The target is a DUF3293 domain-containing protein from Deinococcus.

Target sequence: MTRRGPGPGPAPHRDPRHGDPLHGDPLRHAFLTTRYGTAAEPAWLSGRPGPGPGWAAGRWGIVTAWNPAGQQADSSSNAARQAELERRLRSLGRPFFPGHNGEGEWQEPTFIVRGLGPAELAGLGGDFGQAAVLHGSGTRAALLWLDGSQVTGAERRWLVSEPPQPA

Starting nanobody binder, numbered sequentially rather than by an antibody scheme: QVQLVESGGGLVQPGGSLRLSCAASGFTLSAFHNYWVRQAPGKGPEWLSHMRGSDGNTVYTDSVKGRFTISRDNAKNTLYLQMNSLKPDDTAVYYCVAVRIGSQGISYWGQGTQVTVSS

Co-folded model of the target and the binder:
Amino acid sequence: MTRRGPGPGPAPHRDPRHGDPLHGDPLRHAFLTTRYGTAAEPAWLSGRPGPGPGWAAGRWGIVTAWNPAGQQADSSSNAARQAELERRLRSLGRPFFPGHNGEGEWQEPTFIVRGLGPAELAGLGGDFGQAAVLHGSGTRAALLWLDGSQVTGAERRWLVSEPPQPA
Amino acid sequence: QVQLVESGGGLVQPGGSLRLSCAASGFTLSAFHNYWVRQAPGKGPEWLSHMRGSDGNTVYTDSVKGRFTISRDNAKNTLYLQMNSLKPDDTAVYYCVAVRIGSQGISYWGQGTQVTVSS
Repeated sequence: MTRRGPGPGPAPHRDPRHGDPLHGDPLRHAFLTTRYGTAAEPAWLSGRPGPGPGWAAGRWGIVTAWNPAGQQADSSSNAARQAELERRLRSLGRPFFPGHNGEGEWQEPTFIVRGLGPAELAGLGGDFGQAAVLHGSGTRAALLWLDGSQVTGAERRWLVSEPPQPA
Repeated sequence: QVQLVESGGGLVQPGGSLRLSCAASGFTLSAFHNYWVRQAPGKGPEWLSHMRGSDGNTVYTDSVKGRFTISRDNAKNTLYLQMNSLKPDDTAVYYCVAVRIGSQGISYWGQGTQVTVSS
């Protein structure tokens, strides 16, 4: 379950046993189609292998503290949360560098972190309230769905440097 | 107080047209990805079209491509779905959904509007 918001309405569930990646959850679709990476080396998730970005060598993860649930456009609060995430990454002692999810004026800052395993990344993302984190090794990526720090599902994709062709 | 309110549904004959509206309050639609989703009785939800908030880029599923058009009026903070060449298979509750993936992922859903396509 990754949906949040006021008001009643149907709440499609993310069923781990459901094998159809196209079952119509807009939040899931948004995570699977967003631009990841850096301005210099953007990347996308694909069902097909292809060339990947240079930053995706070895084990890597993408995390952010930007725009937690129920809040948007409060840049001082976002900056404080992102600074706390940065302090956490420094205390872990792993190499990391800034990135962005999304495009244009709606980009959200991230950190790309090297050397974390999937459980470590899920713990970090859960501590900052992320609905999902992206973990990978080379060009092989997994979008890990979270409930707190617990991984509740995974969607494996290739991380590629060229936008996937529209179907 | 975040709210999405759909309107414009109803009964229409096959081949007819409807225009759905979705008025948003408490947040700015263009700061989110905007989706139209439908759910027929006994089926899971199916997203039909989305519009990216940042640049207005639109995508359609094959089942509605060429027949449905998503649009947004930012001054009115309102999303639209123009539905043409309607078929009985388009019968469903139609929902407006706003999505942002930030650190926690947010989806706001409207209450839905019924569209029924039948002779």

All structures and binding outcomes described here are computed, and none is measured.

Round 1 tests p.Ser107Asp in the binder's CDR3, where the serine only grazes target Arg3, Arg4 and Gly5. The replacement is predicted to destabilize the complex, so the starting design remains the template, the best design so far. The aspartate forms salt bridges with target Arg4 and Arg14 and a backbone hydrogen bond with Gly5, while binder His33 and Val99 gain packing on target Ala30. These added contacts do not explain the result.

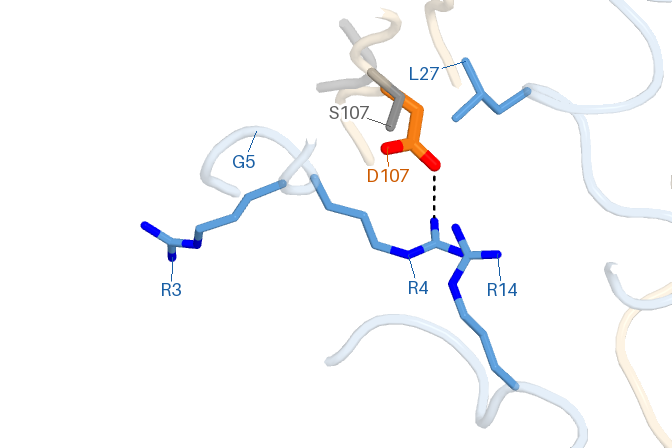
Binder p.Ser107Asp, with the old side chain gray, the new one orange, and target Arg3, Arg4, Gly5 and Arg14 blue. These views use one predicted model apiece and draw its polar contacts as dashes; some don't hold up in repeat predictions, and the text doesn't count them.

Round 2 makes p.Ser30Arg + p.Tyr35Phe in CDR1. Binder Ser30 has a backbone hydrogen bond to target Trp106, and binder Tyr35 packs against and hydrogen-bonds to target Pro26 and His29. The calculation disfavors the pair. No reliable binding arrangement emerges. Loss of the tyrosine hydroxyl may contribute, but the two effects cannot be separated.

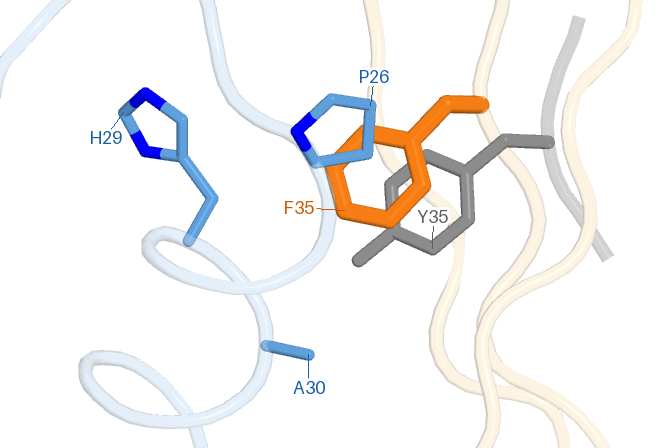
Binder p.Tyr35Phe with target Pro26, His29 and Ala30.

Round 3 introduces p.Phe32Val at a CDR1 residue that brushes target Gln72. It is strongly disfavored relative to the template. The variant cannot be placed with confidence. So slight a contact explains little, and the ring may instead support the loop's shape.

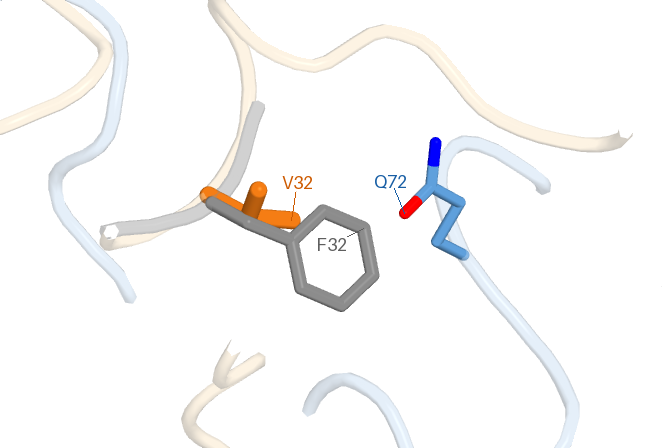
Binder p.Phe32Val, laid onto the template's pose, with target Gln72.

In round 4, p.Ser107Met replaces the serine lying beside target Arg3, Arg4 and Gly5. A large destabilization is predicted. The binding mode is uncertain, though a long hydrophobic side chain plausibly fits poorly along this charged segment.

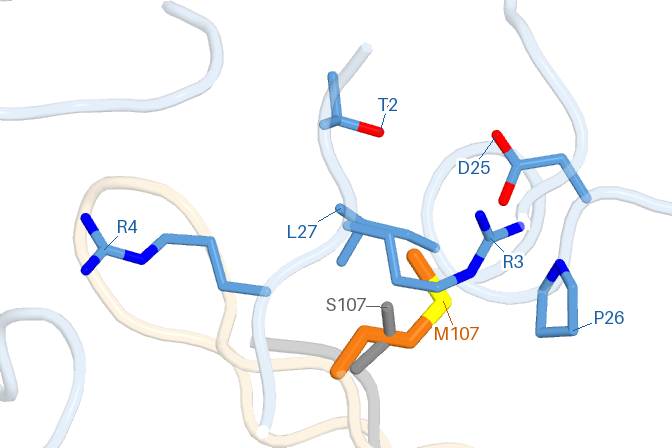
Binder p.Ser107Met, laid onto the template's pose, with target Arg3, Arg4, Asp25 and Leu27.

Round 5 combines p.Ser30Thr + p.Val97Ala. The serine's backbone bonds to target Trp106, and the valine, at the base of CDR3, rests on target Pro26. This combination is strongly disfavored. It yields no dependable structure. Alanine might leave a gap beside the proline, but neither replacement is isolated.

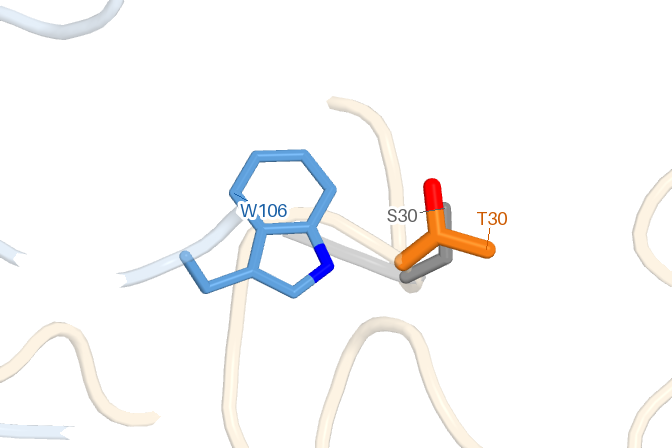
Binder p.Ser30Thr, laid onto the template's pose, with target Trp106.

Round 6 tests p.Gly105Leu in CDR3, where the glycine lightly contacts target Thr2, Leu27, Phe31 and Ala131. Leucine is predicted to destabilize the complex greatly. Its contacts cannot be assigned reliably, but it may be too bulky for this space or distort the loop.

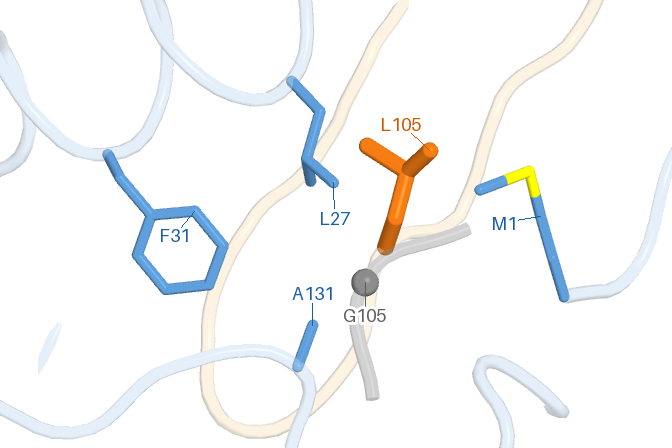
Binder p.Gly105Leu with target Leu27, Phe31 and Ala131.

Round 7 makes p.Ser103Ala in CDR3. The serine packs against target Thr64 and Ala65, pairs its backbone with those of Trp66, Gln130 and Ala131, and bonds through its hydroxyl to the Trp66 backbone. The replacement is predicted to stabilize the complex and enters the template. Alanine keeps the packing and the backbone bonds to target Trp66 and Ala131, while binder Ser54 loses its packing on target Trp106. The hydroxyl's bond may not have repaid the cost of removing that polar group from water.

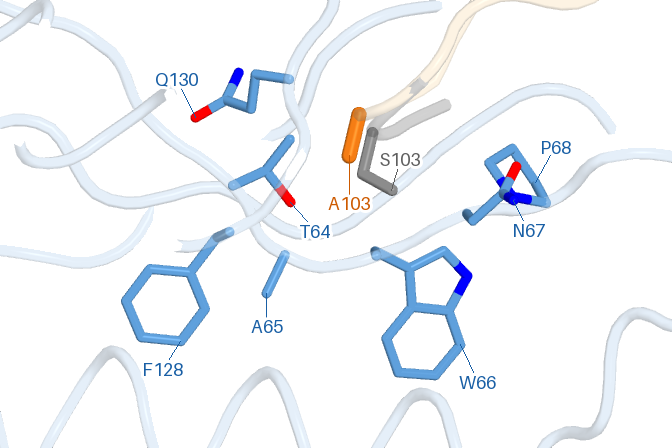
Binder p.Ser103Ala with target Thr64, Ala65, Trp66 and Gln130.

Round 8 applies p.Ser54Thr + p.Ala103Ser. Binder Ser54, in CDR2, just reaches target Trp106, and binder Ala103 lies against target Thr64, Ala65, Trp66 and Ala131. The calculation strongly disfavors the pair. The threonine packs against target Glu105, and the restored serine regains its hydroxyl bond to target Trp66. Undoing the previous gain probably accounts for part of the loss, but the threonine's share is unknown.

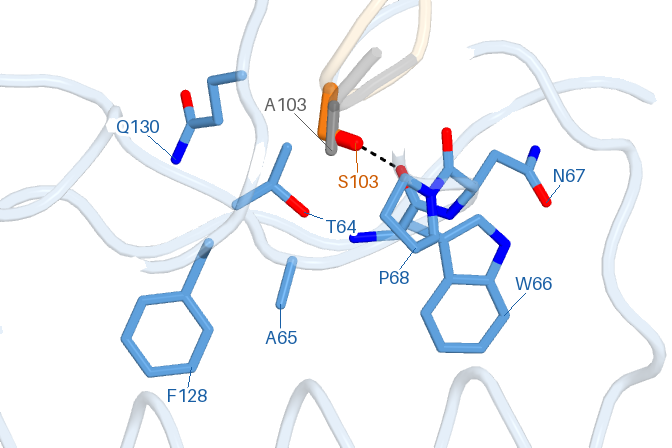
Binder p.Ala103Ser with target Thr64, Ala65, Trp66 and Gln130.

Round 9 introduces p.His33Trp + p.Gly105Ser. The CDR1 histidine rests on target Trp106, and the glycine skims target Thr2, Arg3, Leu27, Phe31 and Ala131. The pair is favored by the calculation, and both replacements join the template. The tryptophan spans target Ala30, Thr33, Thr34 and Trp106, while the serine packs against Leu27 and Phe31 of the target helix. Binder Phe32 and Arg100 gain contact with target Ala69, binder Ala103 switches a backbone bond from target Ala131 to Gln130, and binder Gln104 loses a hydrogen bond to target Asn67. Fuller packing may underlie the gain, though neither replacement can be credited alone.

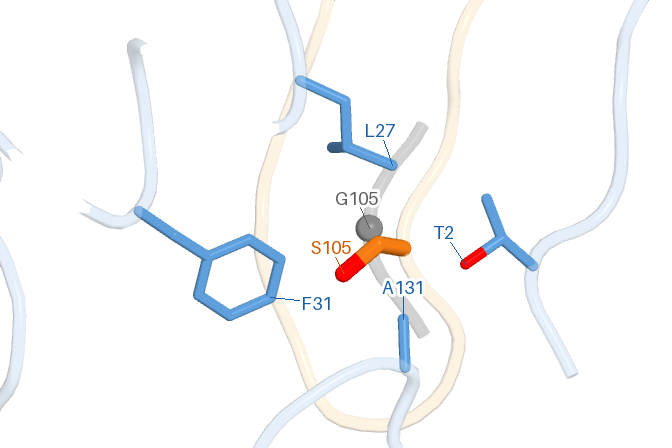
Binder p.Gly105Ser with target Thr2, Leu27, Phe31 and Ala131.

In round 10, p.Ile106Arg replaces a CDR3 residue packed against target Ala69 and Gly70. The complex is predicted to be much less stable. Arginine only grazes target Leu27, binder Phe32 and Arg100 lose target Ala69, and binder Gln104 loses its backbone bond to target Asn67. The compact, nonpolar isoleucine probably helps seat its neighbors on this target loop.

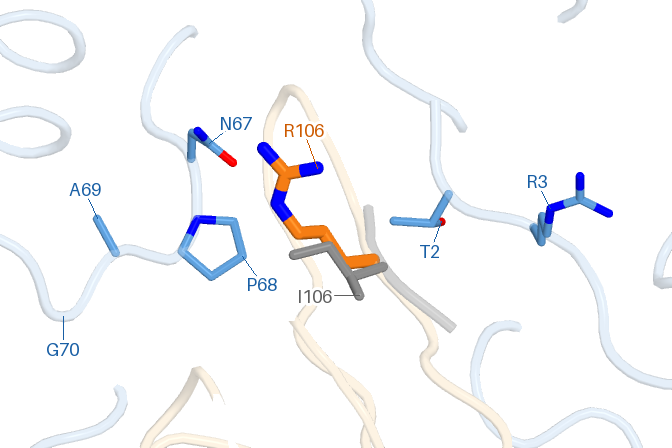
Binder p.Ile106Arg with target Asn67, Pro68, Ala69 and Gly70.

Round 11 tests p.Phe32His, at a ring that now rests on target Ala69. Histidine is strongly disfavored. It makes no persistent target contact, and binder Arg100 and Gln104 again lose their links to target Ala69 and Asn67. Together with the valine result, this suggests that the position needs both size and hydrophobicity.

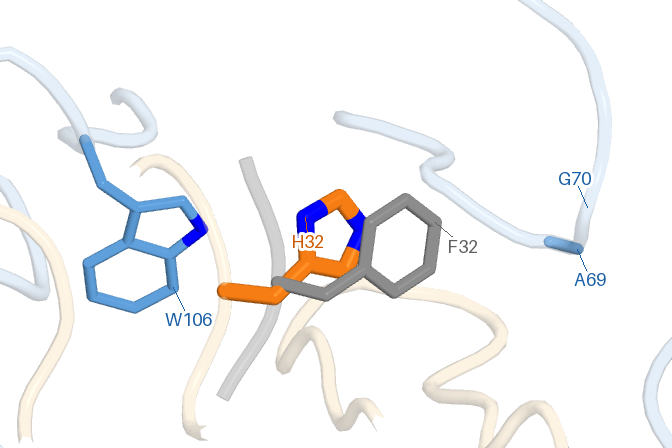
Binder p.Phe32His with target Ala69, Gly70 and Trp106.

Round 12 makes p.Tyr35Ile. The tyrosine lies against target Pro26 and His29, hydrogen-bonding to the proline's backbone and to the histidine. The calculation predicts a large destabilization. No trustworthy pose results, perhaps because isoleucine supplies neither the ring's reach nor the hydroxyl.

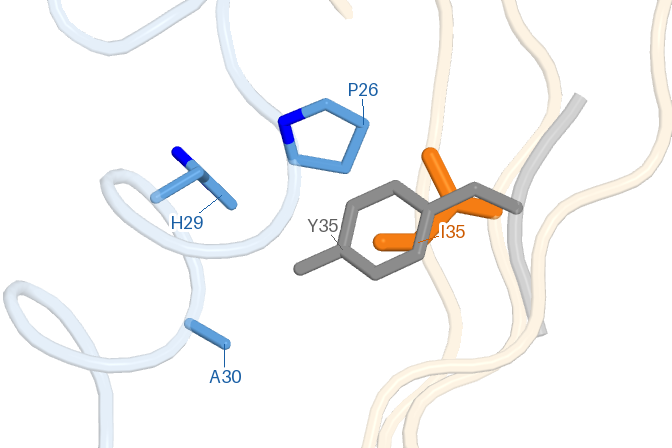
Binder p.Tyr35Ile with target Pro26, His29 and Ala30.

Round 13 combines p.Val97Ile + p.Gly102Tyr in CDR3. The valine contacts target Pro26, and the glycine lies loosely among target Thr64, Trp66, Asn67, Pro68 and Glu108. Together they are strongly disfavored. The binder's placement is unresolved, and added bulk at either site could crowd the interface.

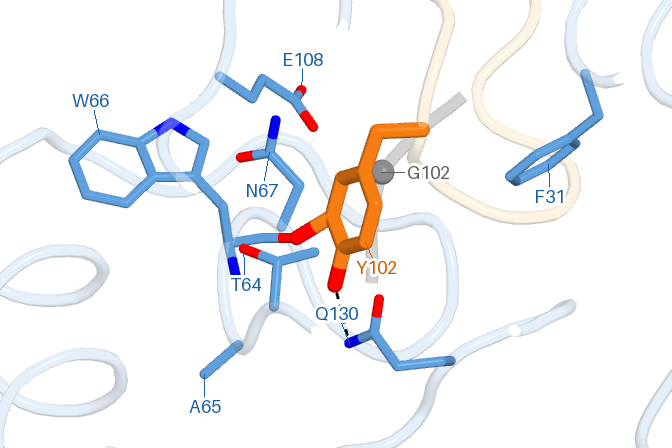
Binder p.Gly102Tyr with target Thr64, Trp66, Asn67 and Glu108.

Round 14 applies p.Val97Ile alone, at the same contact with target Pro26. It too is predicted to destabilize the complex greatly. The pose is again uncertain, but the result suggests little room for even one extra carbon. Because this replacement suffices for a large loss, the previous round says little about tyrosine at binder position 102.

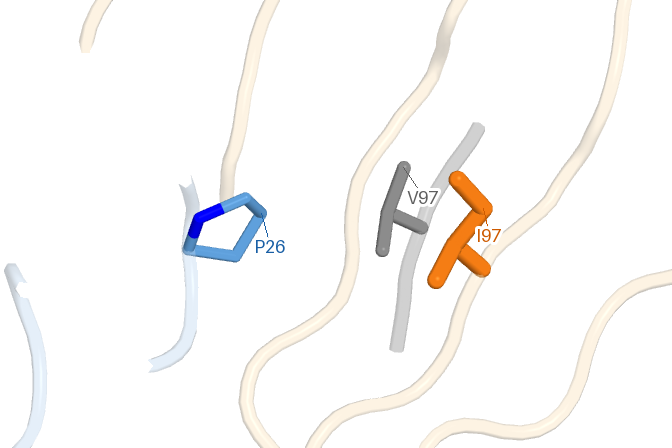
Binder p.Val97Ile with target Pro26.

Round 15 tests p.Trp33Gln, where the tryptophan covers target Ala30, Thr33, Thr34 and Trp106. The calculation favors glutamine, and this variant becomes the template. Of those contacts, only the one with target Trp106 remains. Binder Gln104 and Ile106 also lose packing on target Asn67 and Gly70, respectively. The contacts do not explain the gain, although a flexible polar side chain may be easier to accommodate beside the target's threonines.

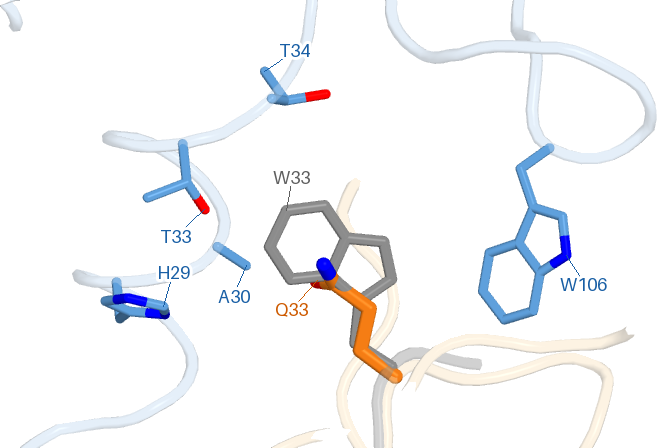
Binder p.Trp33Gln with target Ala30, Thr33, Thr34 and Trp106.

In round 16, p.Ser107Thr alters a residue whose backbone now hydrogen-bonds to that of target Gly5. Threonine is strongly disfavored. The bond gives way to glancing contacts with target Arg4, Gly5 and Leu27. Binder Tyr35 and Pro45 gain contacts, but binder Phe32 and Arg100 lose target Ala69, and binder Ala103 loses its bond to target Asn67. Branching next to the backbone may displace CDR3.

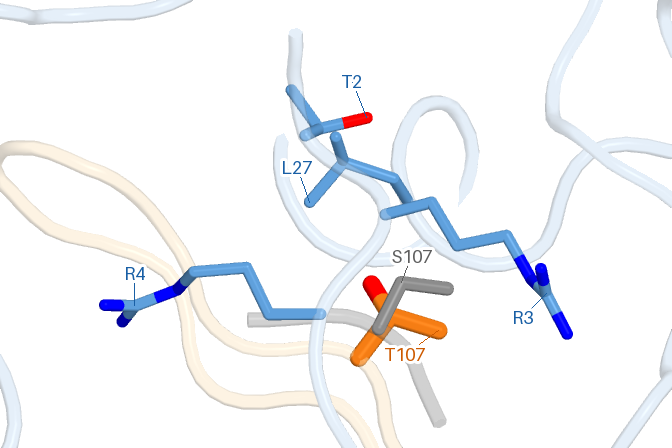
Binder p.Ser107Thr with target Thr2, Arg3, Arg4 and Leu27.

Round 17 makes p.Ser30Leu + p.Tyr35Ile. The serine now only brushes target Trp106, while the tyrosine packs against target Pro26 and His29 and bonds to the latter. A large loss of stability is predicted. The binder shifts, leaving leucine in faint contact with target Glu105 and Trp106, and isoleucine on Pro26 alone. Binder Gln33 and His50 form new hydrogen bonds, but contacts with target Asn67 and Ala69 are lost. Given round 12, removing the tyrosine is probably enough to account for the result.

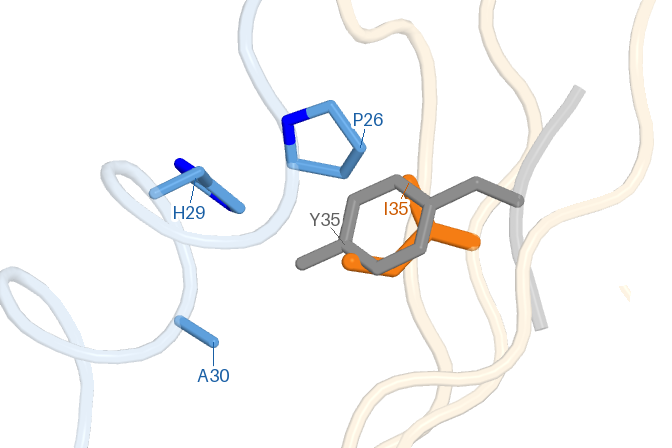
Binder p.Tyr35Ile beside target Pro26, His29 and Ala30.

The best design overall is the template from round 15, which carries p.His33Gln + p.Ser103Ala + p.Gly105Ser relative to the start. The calculation strongly favors it over the starting design and models its interface with confidence.

Final sequence: QVQLVESGGGLVQPGGSLRLSCAASGFTLSAFQNYWVRQAPGKGPEWLSHMRGSDGNTVYTDSVKGRFTISRDNAKNTLYLQMNSLKPDDTAVYYCVAVRIGAQSISYWGQGTQVTVSS

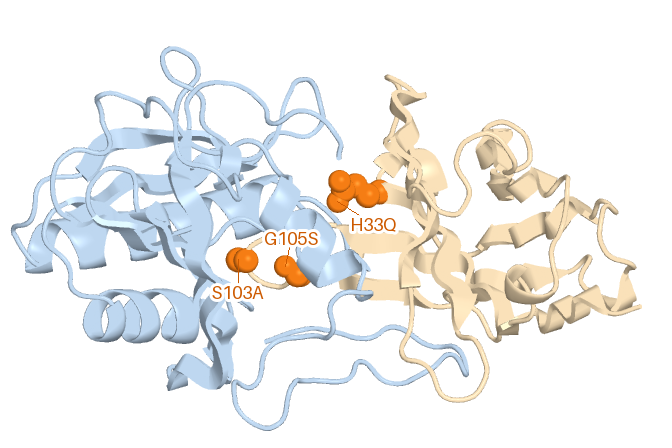
The whole final complex, with the target pale blue, the binder pale orange, and side chains that differ from the start as orange spheres.

The predictions favor a binder that fits closely around the target helix from Pro26 to Phe31. Binder Val37, Val97 and Val99 supply compact nonpolar packing on target Pro26, binder Trp47 and His50 meet target His29, and binder Tyr35 bridges the two with its ring and hydroxyl. Binder Ile101 covers target Ala30 and Phe31. At binder position 105, a small serine is accommodated against this helix, although its benefit is not isolated.

Along the target's loops, the predictions favor alanine at binder position 103, where the backbone bonds to target Trp66, Asn67 and Gln130, and hydrophobic binder Phe32 and Ile106 against target Ala69. Glutamine is preferred to tryptophan at binder position 33, beside target Trp106. Serine is preferred to aspartate, methionine and threonine at binder position 107, beside target Gly5. The salt bridge from binder Arg52 to target Glu103 is retained but untested.

The changes to avoid, by these calculations, are extra bulk at binder position 97, leucine at 105, arginine at 106, and replacement of the binder's Phe32 or Tyr35. Additional salt bridges or broader packing do not by themselves improve predicted binding to this target.